Biochemist: An aspartate ringed by the binder's arginines and lysines stands out at this site on a phage protein from Ligilactobacillus murinus.

The target sequence is: MNKKIFVREPYDMHILDEIGEQWAIVTLSDNNQERLFIGGVDFADDTEIGKDAIFANKTGSRKYYEIELALENIESIEVDN

The starting minibinder, 71 residues long, is: MEKEDNEARKAFRAVRYSKSARKIQTVINILKDLFDEYEDDKEVQARAFRRRLQFKIQKLEIRLAEVLAAQ

Predicted starting complex, target first:
């Protein structure tokens, strides 16, 4: 599925849950792009950064996520399998 | 599953900055048991719940290591 998901308030957590366990191209607000393996979305009360965020990695691991990326800094996510 | 998610989040927050290795390990075990309970549920929401549990377990294992290293 190559559909681009735009990450804008109010955030659709269900759609963000659906793209978990998949590689995706994440476009940031500054137009930089990262290819990340998406773990899912985590809520502000539970994140290290205190904001709603995705958690991800660059390895494809289902056990370790080294990246926590605030939703407010994401423009779009496009699944890239 | 929603009630268990709420309880898992409360337990996580109660020990996320704890200095007690025992308390942190106890919550890690609780979260792992909960992960195993939903391991075979293929619904989107259950899979997402398990992934959030896995990330909480990761954070607590890192915290546990920090506490043990400080002893």

How do they meet?

Structural biologist: That aspartate is the target's Asp46, part of an acidic surface interspersed with aromatic rings. The binder lays helix 3 across the site, while helix 1 and the following loop reach the target's Asp45 and Asp46. All structures and outcomes here come from computation, not experiment.

Biochemist: What does R13M/R16K/R52N do?

Structural biologist: Computed binding goes down sharply. In the starting binder, Arg13 and Arg52 form salt bridges with the target's Asp46 and Asp17, respectively, and Arg16 hydrogen-bonds to its Asp45 backbone. The mutant has no reliable pose. Removing positive charges from an acidic interface probably hurts, though the edits cannot be separated.

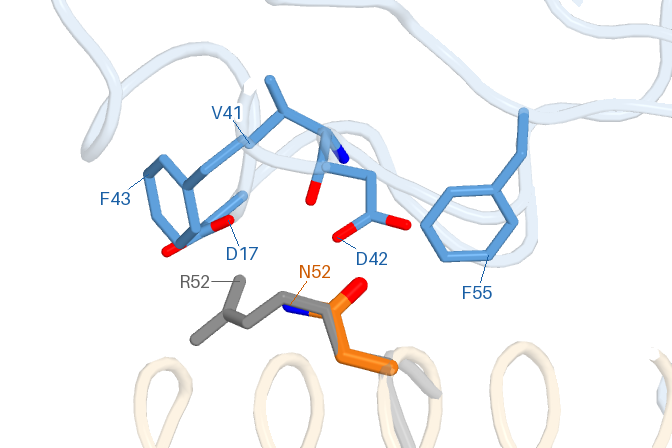
R52N overlaid on the earlier pose near target Asp17, Phe43 and Phe55, with the old side chain gray, the new one orange and target residues blue. Only one of the repeated predictions is pictured each time, with dashes for its possible hydrogen bonds; only those that persist from model to model count as bonds in the text.

Biochemist: And Y17R/Q58L?

Structural biologist: It sends computed binding far down. The binder's loop residue Tyr17 only grazes target Glu48, but Gln58 on helix 3 rests against the target's Tyr64 and Tyr65 and hydrogen-bonds to the latter's backbone. Leucine's side chain cannot make that bond, a possible cause, although the mutant's placement is uncertain.

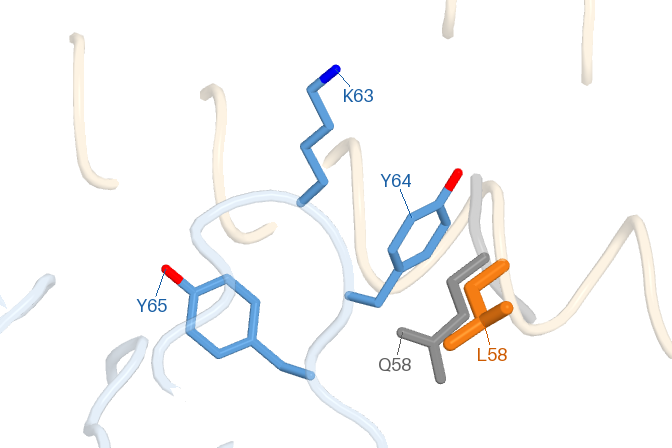
Q58L beside target Lys63, Tyr64 and Tyr65.

Biochemist: What about K59L, on helix 3?

Structural biologist: Computed binding goes down. The binder's Lys59 pairs with the target's Asp42 and Glu68 and bonds to its Asp46 backbone, whereas leucine merely brushes its Asp46 and Glu48. Among other shifts, binder Arg16 trades its backbone bond for a salt bridge with target Glu48, apparently too little compensation.

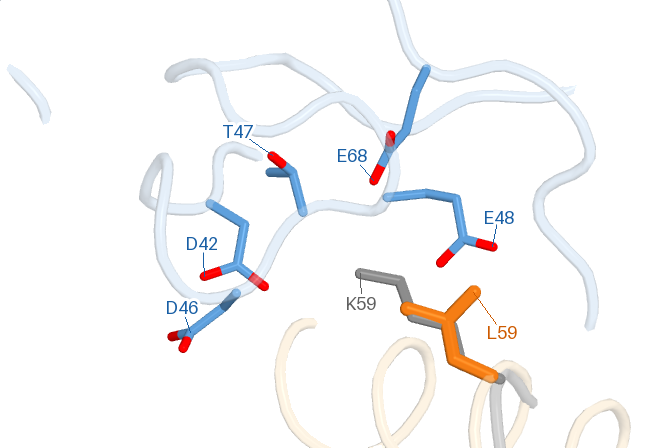
K59L among target Asp42, Asp46, Glu48 and Glu68.

Biochemist: How does R13G fare?

Structural biologist: Down goes computed binding, and no dependable pose emerges. Glycine has no side chain to lie against target Asp45 or pair with Asp46 as the arginine does, and its flexibility may also loosen helix 1.

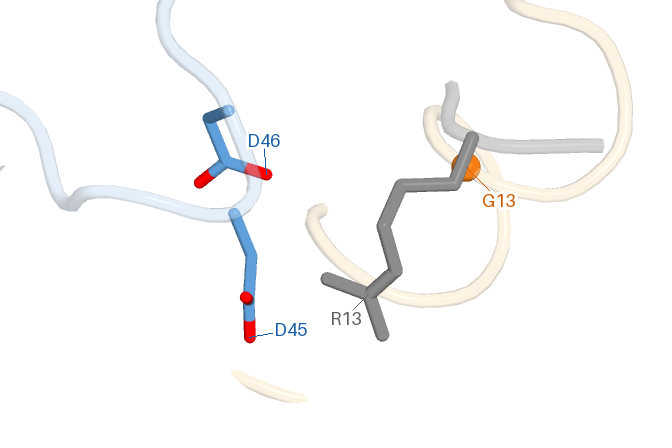
R13G next to target Asp45 and Asp46.

Biochemist: What happens with F55Q/K59D?

Structural biologist: Computed binding drops steeply. The binder's Phe55 normally nestles against the target's own Phe55, Tyr65 and Glu68. The new contacts are unclear, but glutamine gives up the ring and aspartate would put negative charge near target Asp42 and Glu68, so both could contribute.

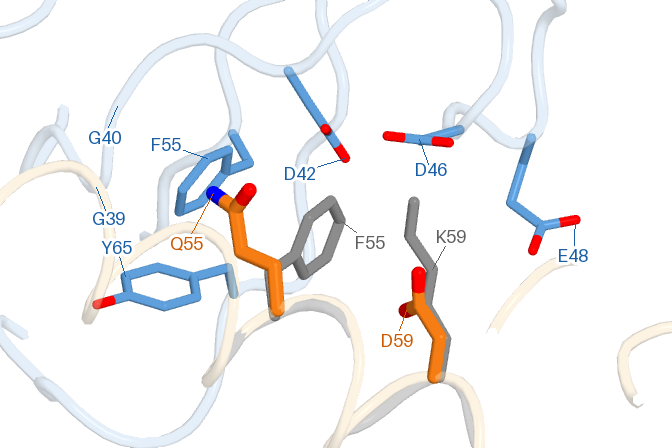
F55Q/K59D overlaid on the earlier pose, with target Asp42, Asp46, Phe55 and Tyr65.

Biochemist: And K59H alone?

Structural biologist: That takes computed binding a long way down, with no settled pose. Histidine is shorter than lysine and mostly uncharged at neutral pH, so it probably cannot sustain the salt bridges. The contacts don't explain why the loss exceeds that with leucine.

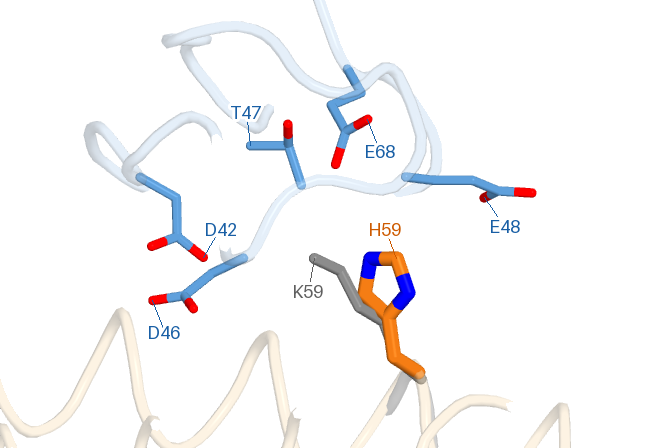
K59H with target Asp42, Asp46, Glu48 and Glu68.

Biochemist: What comes of Y17R/Q45A/I62E?

Structural biologist: Computed binding goes up, and this mutant replaces the start as the running best. On helix 3, Ile62 hardly reaches target Tyr64, while Glu62 hydrogen-bonds to it. Binder Phe55 also picks up contact with target Asp42. Neither Arg17 nor Ala45 holds a steady contact with the target here. The new bond is a tempting explanation, but the three edits arrive together.

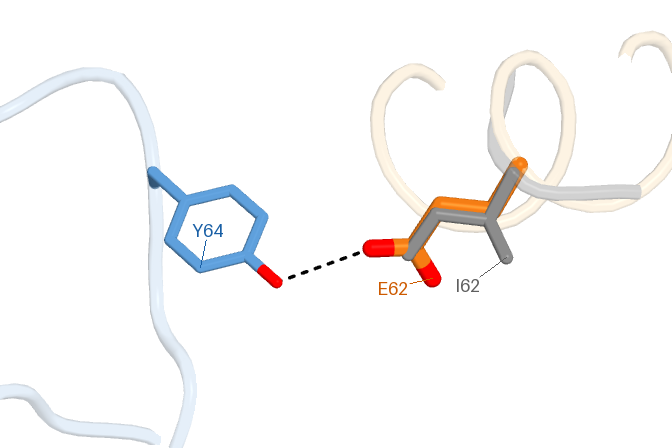
I62E beside target Tyr64.

Biochemist: Building on that, what does F12Y/Q58Y give?

Structural biologist: A large fall in computed binding. Phe12, on binder helix 1, leans on target Asp46, and tyrosine adds a hydroxyl there. At binder position 58, a bulky ring replaces the amide that bonds to the target's Tyr65 backbone. Either might fit poorly, and there is no trustworthy pose to tell which.

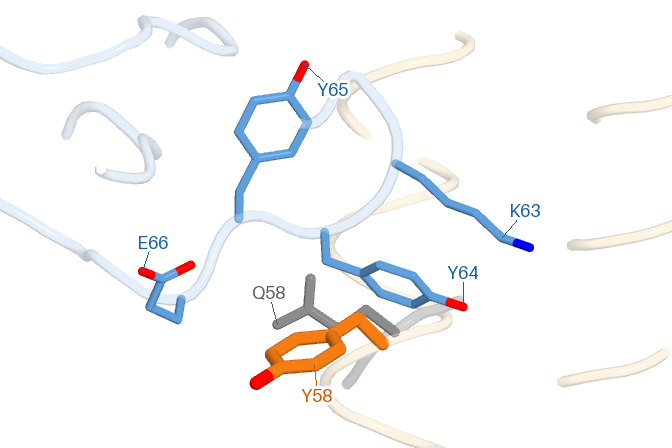
Q58Y near target Lys63, Tyr64, Tyr65 and Glu66.

Biochemist: How about F12L by itself?

Structural biologist: Computed binding again goes far down, leaving the binder's placement unresolved. Leucine is still hydrophobic, so the flat ring may matter, either against target Asp46 or in supporting the binder's own helices.

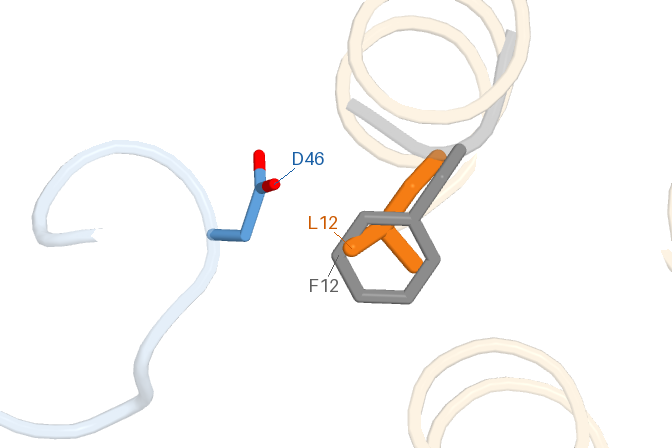
F12L overlaid on the earlier pose beside target Asp46.

Biochemist: And R16N/R51Y/K56N?

Structural biologist: Computed binding falls heavily. On helix 3, Arg51 bonds to the backbones of target Asp17 and Gly39 and pairs with Glu21, while binder Lys56 bridges to target Asp42 and Asp46. With Arg16 replaced too, much positive charge disappears. No clear pose remains, and no single edit can be blamed.

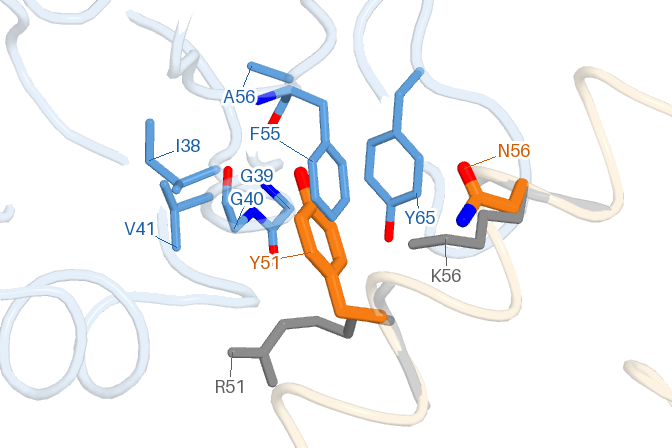
R51Y/K56N overlaid on the earlier pose near target Gly39, Val41, Phe55 and Tyr65.

Biochemist: What does R51N do alone?

Structural biologist: Computed binding goes up a great deal, so the edit joins the running best. The shorter Asn51 hydrogen-bonds to target Glu21 and keeps both the bond to its Gly39 backbone and the contact with its Phe55. Meanwhile binder Arg47 now bonds to the backbones of target Asp17 and Glu18 and lies against Glu21, although binder Phe55 loses touch with target Asp42. A compact residue may leave room for Arg47, one helical turn away, to engage.

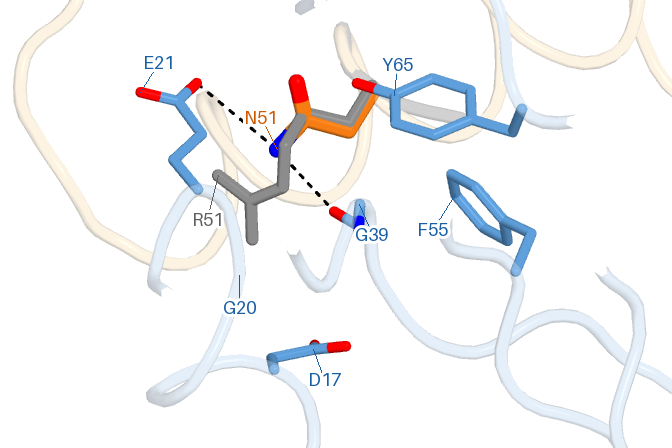
R51N among target Asp17, Glu21, Gly39 and Phe55.

Biochemist: With that carried forward, what about A48K?

Structural biologist: It brings computed binding sharply down. Ala48 on helix 3 sits against target Asp17, so lysine might seem a natural partner, yet the mutant has no convincing pose. The space is probably too tight for a long side chain, whatever its charge.

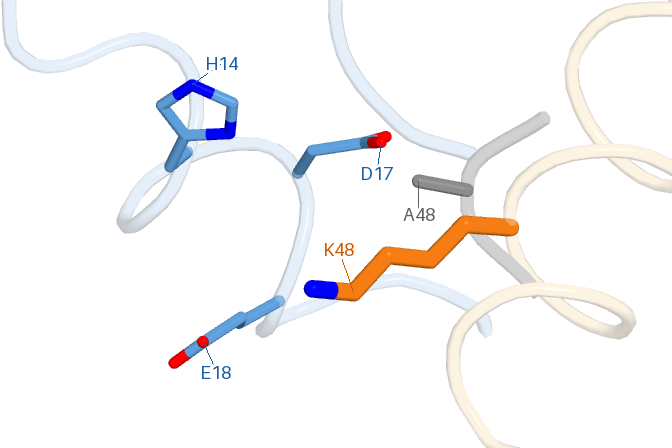
A48K near target His14, Asp17 and Glu18.

Biochemist: And R16Q/N51Y/K56A?

Structural biologist: Computed binding goes down by a wide margin, and the arrangement becomes uncertain. Alanine cannot reproduce the lysine's salt bridges with target Asp42 and Asp46, tyrosine may crowd the space by target Gly39, and glutamine may miss its Asp45 backbone. Their shares are unknown.

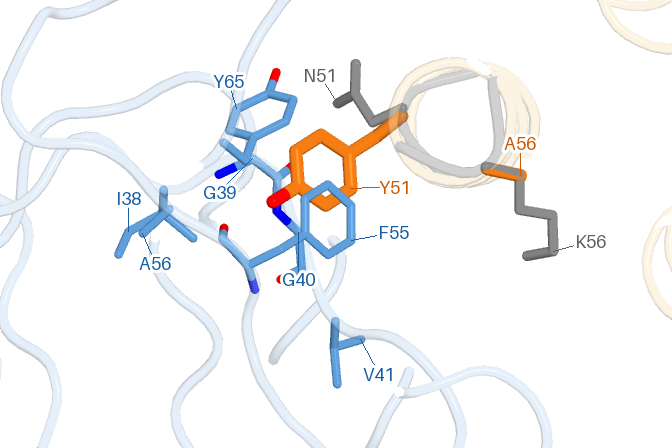
N51Y/K56A overlaid on the earlier pose, with target Gly39, Val41, Phe55 and Tyr65.

Biochemist: Where does R16Q/A48R/F55G land?

Structural biologist: Far below the running best in computed binding, without a credible pose. Besides the loop edit, it puts another long side chain against target Asp17 and removes the ring that meets target Phe55 and Tyr65. Crowding and lost packing are both plausible.

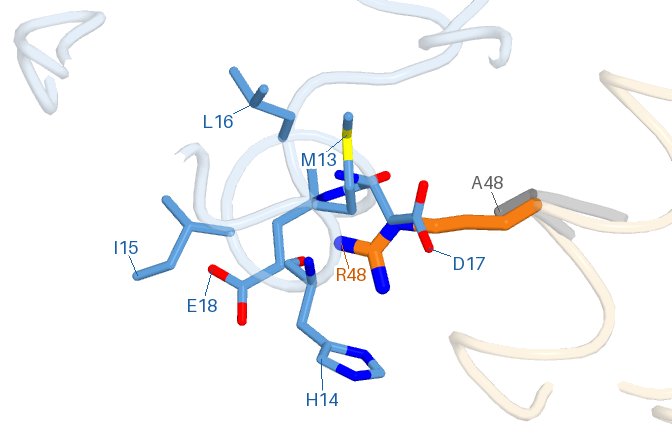
A48R beside target His14, Asp17 and Glu18.

Biochemist: What is the effect of R17N/F55W?

Structural biologist: Computed binding goes down. Binder position 17 has no lasting target contact before or after. Trp55 keeps the phenylalanine's partners and adds target Asp42, and binder Lys59 gains a salt bridge with target Glu48. These contacts don't explain the decline.

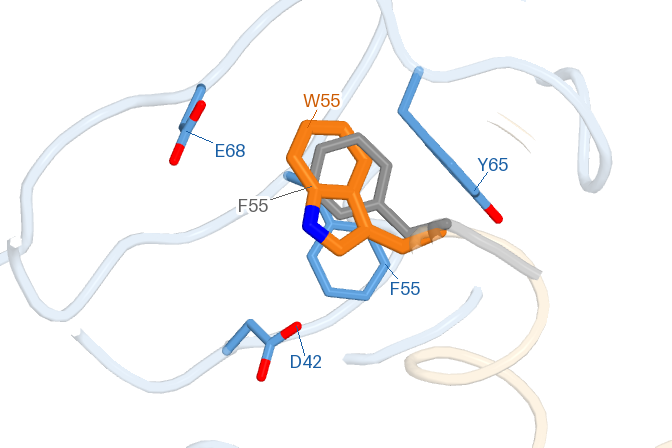
F55W against target Asp42, Phe55, Tyr65 and Glu68.

Biochemist: And R52V/F55H/K59H?

Structural biologist: There is a steep drop in computed binding. The binder's Arg52 pairs with target Asp17, bonds to its Val41 backbone and lies along its Asp42, Phe43 and Phe55, a span valine could hardly cover. Histidine also makes binder position 55 more polar. The mutant cannot be placed reliably, and K59H, already costly alone, might suffice.

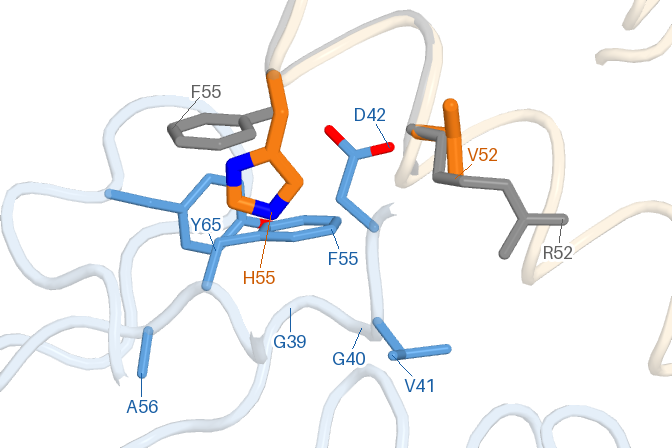
R52V/F55H overlaid on the earlier pose near target Val41, Asp42, Phe55 and Tyr65.

Biochemist: What about D5E/E7D, on helix 1?

Structural biologist: Computed binding goes up, and both edits enter the running best. The longer Glu5 just reaches target Phe43, where Asp5 has no stable contact, and binder position 7 has none either way. Charge is unchanged, and so light a touch hardly explains the gain.

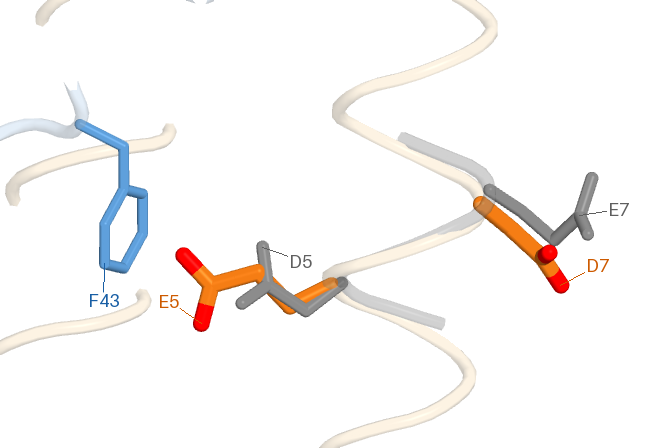
D5E/E7D with target Phe43.

Biochemist: What does the reversal E62I do?

Structural biologist: Computed binding stays about level, so the running best keeps Glu62. Isoleucine gives up the hydrogen bond to target Tyr64, while binder Arg16 gains bonds to the backbones of target Asp46 and Thr47. The Tyr64 bond thus looks dispensable or replaceable, which cautions against crediting it for the earlier gain.

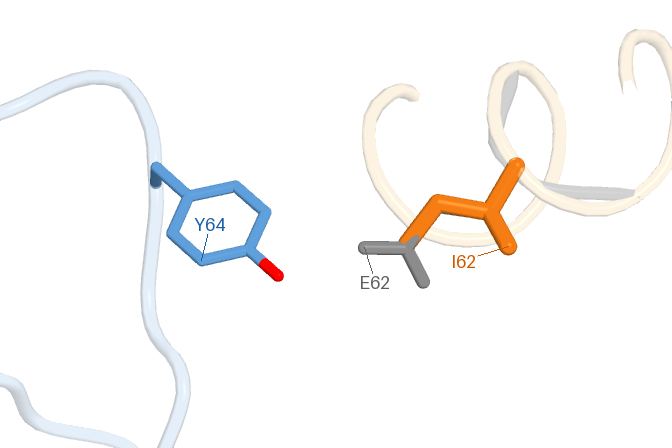
E62I next to target Tyr64.

Biochemist: Which design is best overall?

Structural biologist: The one carrying D5E/E7D/Y17R/Q45A/R51N/I62E. Its computed binding is far above the start's, and its interface is confidently predicted. In this model, binder Arg17 also forms a salt bridge with target Glu48.

Its sequence is: MEKEENDARKAFRAVRRSKSARKIQTVINILKDLFDEYEDDKEVAARAFRNRLQFKIQKLEERLAEVLAAQ

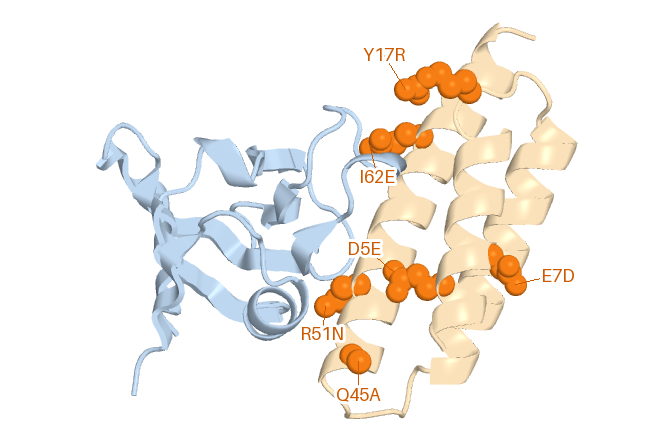
The whole final complex, with the target pale blue, the binder pale orange and side chains that differ from the start as orange spheres.

Biochemist: So what does this target want from a binder?

Structural biologist: The predictions favor long, positive side chains facing its carboxylates: binder Arg9, Arg13 and Lys56 around target Asp46, binder Arg52 at target Asp17, and binder Lys59 near target Asp42 and Glu68. Single edits support Arg13 and Lys59, while the others rest on contacts or combined edits.

They also favor keeping the binder's Phe12 and, on less direct evidence, its Phe55 against the target's aromatic rings and its Gln58 at the target's Tyr65 backbone. Near the target's Asp17, Glu21 and Gly39, smaller residues are preferred: alanine at binder position 48 and asparagine at 51, the clearest single gain, with Arg47 reaching the target backbone alongside.

In the binder, the predictions argue against long side chains at 48, leucine at 12, glycine at 13 and giving up the lysine at 59. Even on this acidic surface, positive charge appears to help computed binding only where the side chain fits.